Researcher: The target is a LexA repressor DNA-binding domain-containing protein from Halobacteriovorax sp. Its sequence is: MLSIYQEERLKEKKTYPKMREIGVFIRKFSREHGYAPSYRDLQDGCDISSTSVVQFYLNKMRGEGLLFYANGVSRTVRLTDDGKRIFNV

The starting design is a 93-residue minibinder: NLREIVREIMKKLRKGFRKKLSELIKNPELSKKEKEREFEFILSDFLDDMHFSVQRAVKERGLDEDKFLSLALKQAQRDMRAFRREFERLVRQ

In silico complex, binder last:
Amino acid sequence: MLSIYQEERLKEKKTYPKMREIGVFIRKFSREHGYAPSYRDLQDGCDISSTSVVQFYLNKMRGEGLLFYANGVSRTVRLTDDGKRIFNV
Amino acid sequence: NLREIVREIMKKLRKGFRKKLSELIKNPELSKKEKEREFEFILSDFLDDMHFSVQRAVKERGLDEDKFLSLALKQAQRDMRAFRREFERLVRQ
């Protein structure tokens, strides 16, 4: 569970606005479709230029404890409880 | 050459990181556990700085974003492993 200090440090990062956008999109997409978004869905839905940038953000967000996904397996991304709380979704 | 550009960017980022690491290790007000926590934050900042430096270079130089980011990430991950070993040695002193 992220502390208040850790949450504040996270929100100050230049990467935070895009992480929030991605988190909100994951939740919305999953609720609308009943399955998780693919990398292509994330690129299209979050206006991300390449799959390498998607990979960067997902890896970063997993390392911060905001989401899960299985390496090499499509449509496995989902928010953790911390991710849902921090992004208010 | 993409590899040379990556080396230049990462050299600058490593210099900045080592300054932060030195300041962290020398801080007498932090416990070992607090230094470990802060190390993870500055390591995360290193990766973010790599990402933004890569994005800027791609835009300014018209580089292949996927190829350039892949190379830079690979080097950043090597640097991060080296930084972790360095941190572990220094924090034991």
């Amino acid at each position: 569970m992220l502390s208040i200090y850790q949450e504040e440090r996270l929100k100050e990062k230049k990467t935070y606005p895009k992480m929030r956008e991605i988190g909100v999109f994951i939740r919305k997409f999953s609720r609308e479709h009943g399955y998780a978004p693919s990398y292509r869905d994330l690129q299209d839905g979050c206006d991300i230029s390449s799959t390498s940038v998607v990979q960067f953000y997902l890896n970063k967000m997993r390392g911060e404890g905001l989401l899960f996904y299985a390496n090499g397996v499509s449509r496995t991304v989902r928010l953790t409880d911390d991710g849902k709380r921090i992004f208010n979704v | 050459n993409l590899r040379e550009i990556v080396r230049e960017i990462m050299k600058k980022l490593r210099k900045g990181f080592r300054k932060k690491l030195s300041e962290l290790i020398k801080n007498p007000e932090l416990s070992k556990k607090e230094k470990e926590r802060e190390f993870e934050f500055i390591l995360s900042d290193f990766l973010d700085d790599m990402h933004f430096s890569v994005q800027r270079a791609v835009k300014e130089r018209g580089l292949d974003e996927d190829k350039f980011l892949s190379l830079a990430l690979k080097q950043a991950q090597r640097d991060m492993r080296a930084f972790r070993r360095e941190f572990e040695r220094l924090v034991r002193q």

Where does it sit?

Modeller: Its second and third helices face a site that includes the target's basic R9, K13, K14 and K60, aromatic Y5 and F56, and a small polar stretch from S49 to S52. The structures are computed, so every effect on binding is a prediction rather than a measurement.

Researcher: Round one is D to K at position 45, in helix 2. Does this variant hold on to the target more tightly?

Modeller: Seemingly not; its predicted grip loosens sharply. D45 forms a salt bridge with the target's K13, whereas the lysine variant has no reliable placement. Putting like charges together is the probable cause.

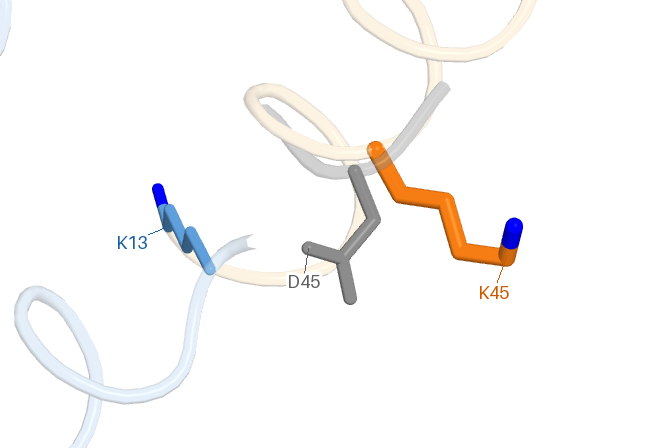
D to K at position 45, with the old side chain gray, the new one orange and the target's K13 blue. Only one of the repeated predictions is pictured each time, with dashes for its possible hydrogen bonds; only those that persist from model to model count as bonds in the text.

Researcher: What happens to binding with H to F at position 51, in helix 2?

Modeller: It is predicted to rise greatly, and this becomes the working design. Both rings lie against the target's V53 and F56, but phenylalanine is more hydrophobic and presumably suits that nonpolar surface better. The binder's M50 also gains contact with target F56.

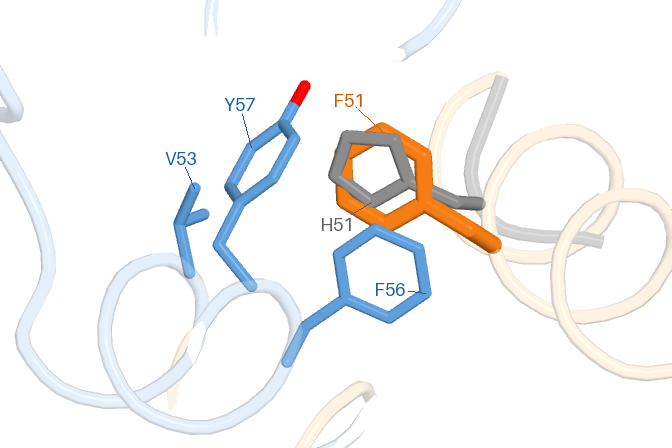
H to F at position 51, with target V53, F56 and Y57.

Researcher: Is binding preserved with L to Q at position 69, in helix 3?

Modeller: No, predicted binding is reduced. Leucine rests on the target's S52 and V53, while glutamine only grazes S52, and the binder's M50 leaves target F56. A sizeable polar group without a hydrogen-bond partner may fit poorly here.

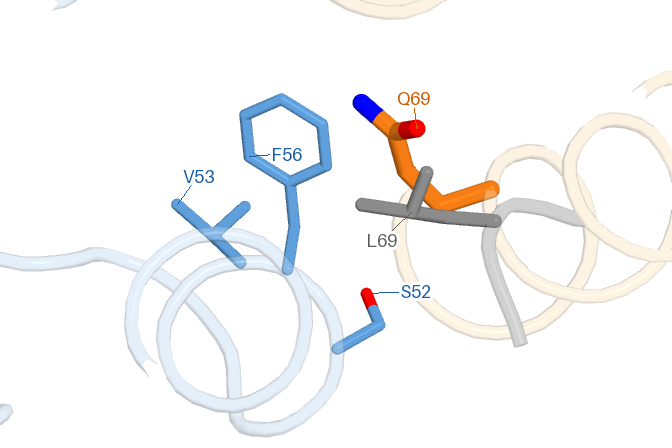
L to Q at position 69, with target S52, V53 and F56.

Researcher: Does D to N at position 48, in helix 2, give a tighter hold?

Modeller: Apparently not; the modelled grip is far looser. D48 makes salt bridges to the target's K13 and K60 and a hydrogen bond to its T15. Asparagine is similar in size but neutral, and yields no dependable complex, suggesting that the charge matters.

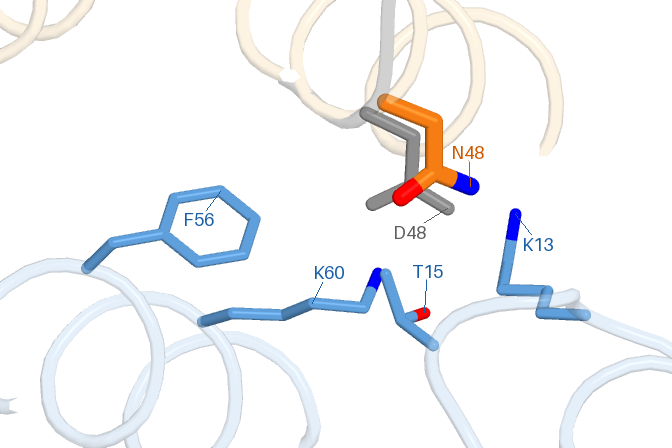
D to N at position 48, overlaid on the earlier design's pose, with target K13, T15 and K60.

Researcher: What happens with D to E at position 48?

Modeller: Binding is expected to go down. Glutamate touches the target's K13 and hydrogen-bonds to its T15 and the backbone of K14 and T15, but both salt bridges vanish. The longer side chain probably puts the charge in a less useful place.

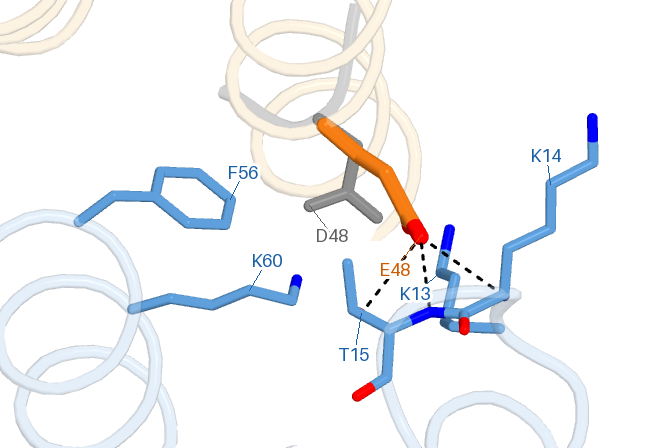
D to E at position 48, with target K13, K14, T15 and K60.

Researcher: Is binding preserved with L to Q at position 73, in helix 3?

Modeller: Preserved and improved, in the prediction, so the edit joins the working design. Leucine leans on the target's Q55, whereas glutamine lies against its F56. Covering more of that ring may help, even though the binder's D48 loses its salt bridge to target K13.

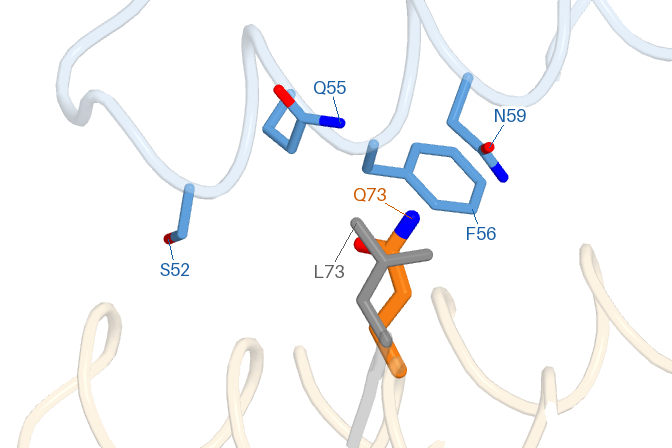
L to Q at position 73, with target S52, Q55, F56 and N59.

Researcher: Does L to G at position 69 tighten the hold?

Modeller: Seemingly not; the computed grip stays similar, and the working design keeps leucine. Glycine gives up most of the packing on the target's S52 and V53. However, the binder's E65 gains contact with target S50 and a backbone hydrogen bond to S52, which may compensate. Lost packing alone therefore seems insufficient to explain the earlier glutamine result at this position.

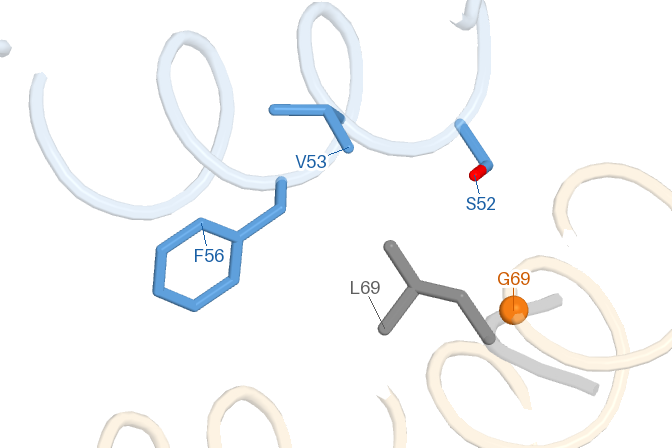
L to G at position 69, with target S52, V53 and F56.

Researcher: This round pairs F to L at position 41 with S to T at position 44, both in helix 2. What happens to binding?

Modeller: It likely goes down, by the prediction. L41 retains contact with the target's Y5 and R9 but loses Q6. Serine hydrogen-bonds to target K13, K60 and E64, and threonine only to K13. Either loss could be responsible.

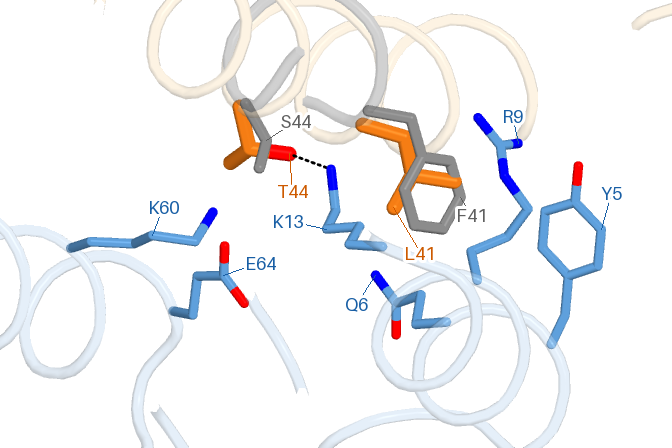
F to L at position 41 and S to T at position 44, with target Y5, Q6, R9, K13, K60 and E64.

Researcher: Is binding preserved with Q to S at position 73?

Modeller: No, it is predicted to weaken. Glutamine reaches the target's F56, while serine makes no lasting contact, probably because it is too short.

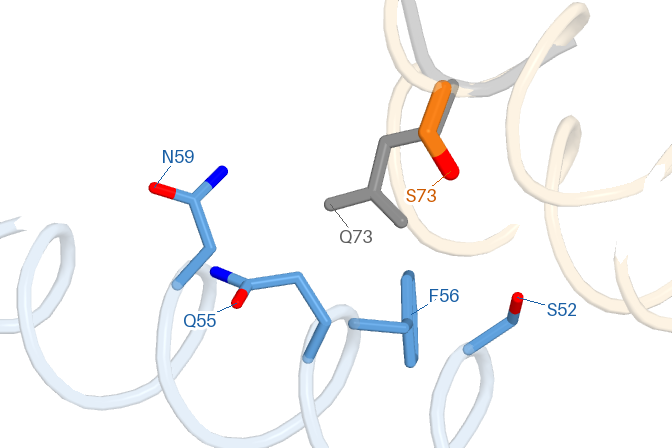
Q to S at position 73, with target S52, Q55, F56 and N59.

Researcher: Does E to K at position 38, in helix 2, make the binder hold on more tightly?

Modeller: It seems not; the modelled grip is much the same, so E38 stays. Its hydrogen bond to the target's Y5 and salt bridge to R9 disappear, and lysine finds no steady partner. The binder's D45 and D48 gain salt bridges to target R9 and K13 respectively, perhaps offsetting the loss.

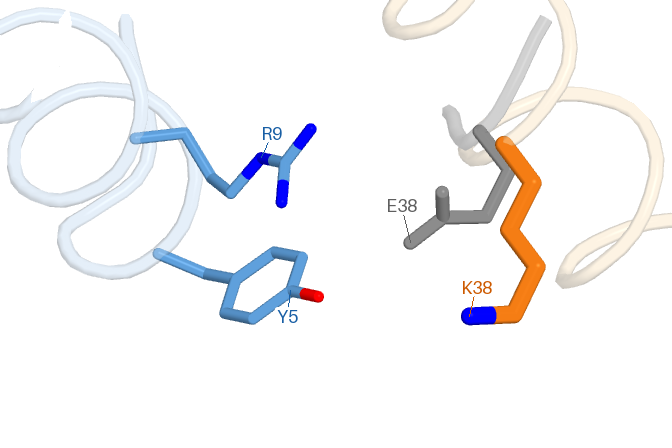
E to K at position 38, with target Y5 and R9.

Researcher: What happens with E to R at position 65 plus L to R at position 69, both in helix 3?

Modeller: Predicted binding falls steeply. E65 hydrogen-bonds to the target's S49 and S50, and L69 sits against its S52 and V53, but the variant cannot be placed with confidence. Two bulky positive side chains may crowd this stretch, though neither can be singled out.

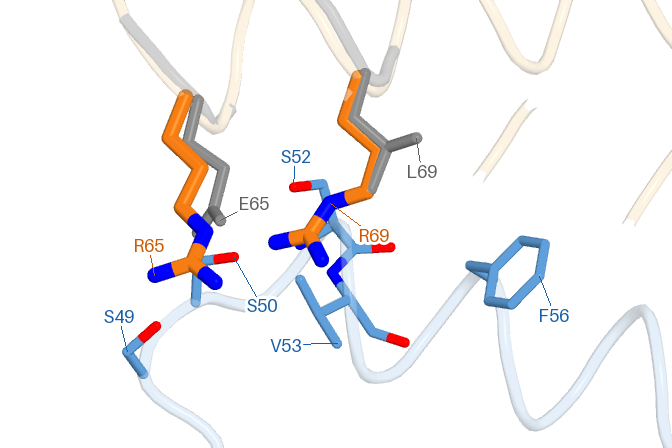
E to R at position 65 and L to R at position 69, overlaid on the earlier design's pose, with target S49, S50, S52 and V53.

Researcher: Is binding preserved with D to Y at position 48?

Modeller: No, it is greatly reduced in the prediction. In the working design, aspartate pairs with the target's K60 and hydrogen-bonds to its T15; with tyrosine, no convincing arrangement emerges. A neutral ring cannot form that salt bridge and may also be too large.

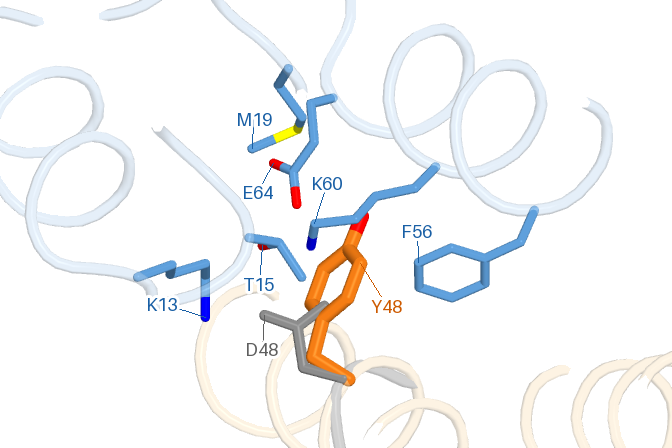
D to Y at position 48, overlaid on the earlier design's pose, with target K13, T15, F56 and K60.

Researcher: Does F to T at position 41, together with F to K at position 51, strengthen the hold?

Modeller: Seemingly not; the computed grip loosens drastically. F41 lies against the target's Y5, Q6 and R9, and F51 against its V53, F56 and Y57. Without them, the binder has no trustworthy position. Lost aromatic packing is a plausible cause, but each edit's share is unknown.

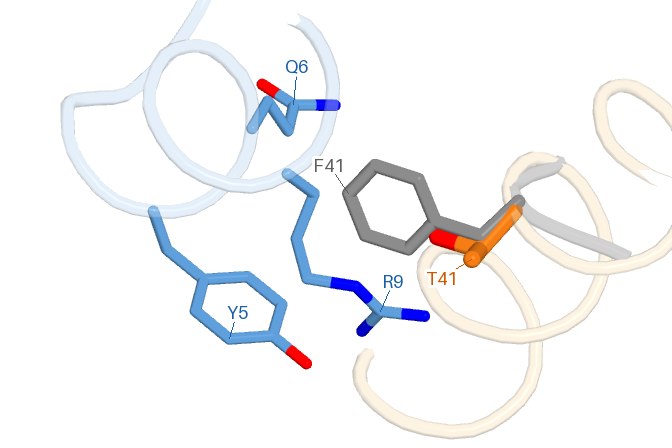
F to T at position 41, overlaid on the earlier design's pose, with target Y5, Q6 and R9.

Researcher: What happens to binding with F to Y at position 52, in helix 2?

Modeller: It is expected to drop. Both rings rest on the target's K14 and T15, and tyrosine adds hydrogen bonds to their backbone, so the contacts do not explain the decline.

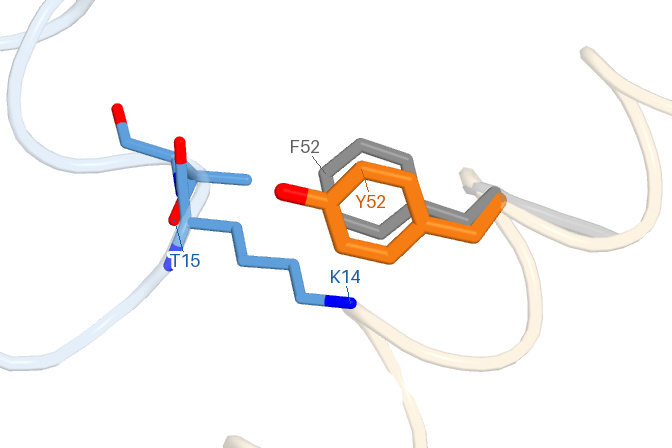
F to Y at position 52, with target K14 and T15.

Researcher: This round combines L to W at position 47, in helix 2, with L to G at position 69. Is binding preserved?

Modeller: It is predicted to be preserved and improved, and both edits enter the working design. L47 touches only the target's F56, while tryptophan spreads across F56, N59 and K60 and hydrogen-bonds to the F56 backbone. G69 again loses leucine's packing and just brushes target S52. Since glycine alone makes little difference, the larger ring probably supplies the gain.

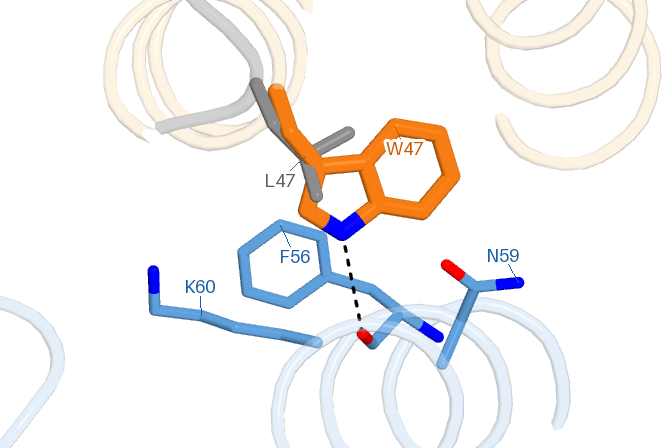
L to W at position 47, with target F56, N59 and K60.

Researcher: Does Q to F at position 77, in helix 3, give a tighter hold?

Modeller: Apparently not; the predicted grip stays similar. Phenylalanine settles against the target's N59, which glutamine hardly reaches, but a nonpolar ring on a polar amide may offer little. Q77 stays.

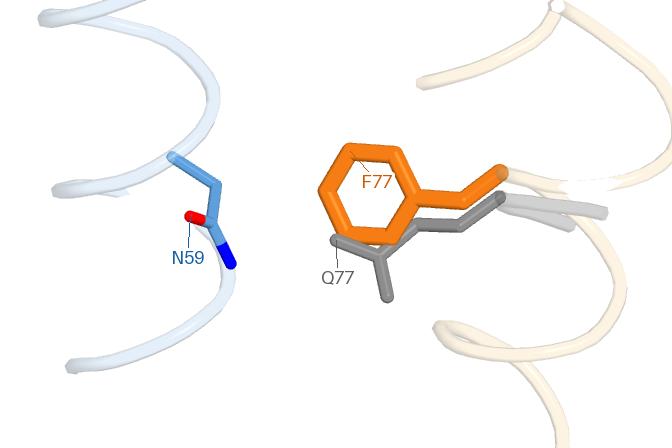
Q to F at position 77, with target N59.

Researcher: Which design comes out best overall?

Modeller: The one carrying L to W at position 47, H to F at position 51, L to G at position 69 and L to Q at position 73. Its predicted binding is far better than the starting design's, and its interface is modelled with confidence. Its sequence is: NLREIVREIMKKLRKGFRKKLSELIKNPELSKKEKEREFEFILSDFWDDMFFSVQRAVKERGLDEDKFGSLAQKQAQRDMRAFRREFERLVRQ

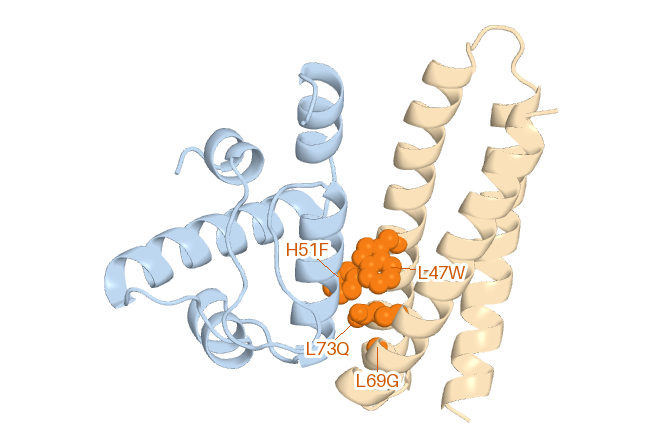
The final complex, with the target pale blue, the binder pale orange and side chains that differ from the start as orange spheres.

Researcher: What does this target want from a binder?

Modeller: The predictions favor acids facing the target's K13 and K60, with aspartate at binder positions 45 and 48. At 48, both charge and short length appear to matter. Around the target's F56, they favor a hydrophobic ring at 51, tryptophan at 47 and glutamine at 73. They also support keeping the binder's F52, and F41 together with S44. The binder's E65 and D66 hydrogen-bond to the target's S49 to S52 stretch, though neither is tested alone.

Binder positions 38 and 77 look more forgiving, and 69 accepts leucine or glycine. The edits to avoid are lysine at 45; asparagine, glutamate or tyrosine at 48; tyrosine at 52; glutamine at 69; and serine at 73. The predictions also strongly disfavor paired arginines at 65 and 69, and threonine at 41 combined with lysine at 51.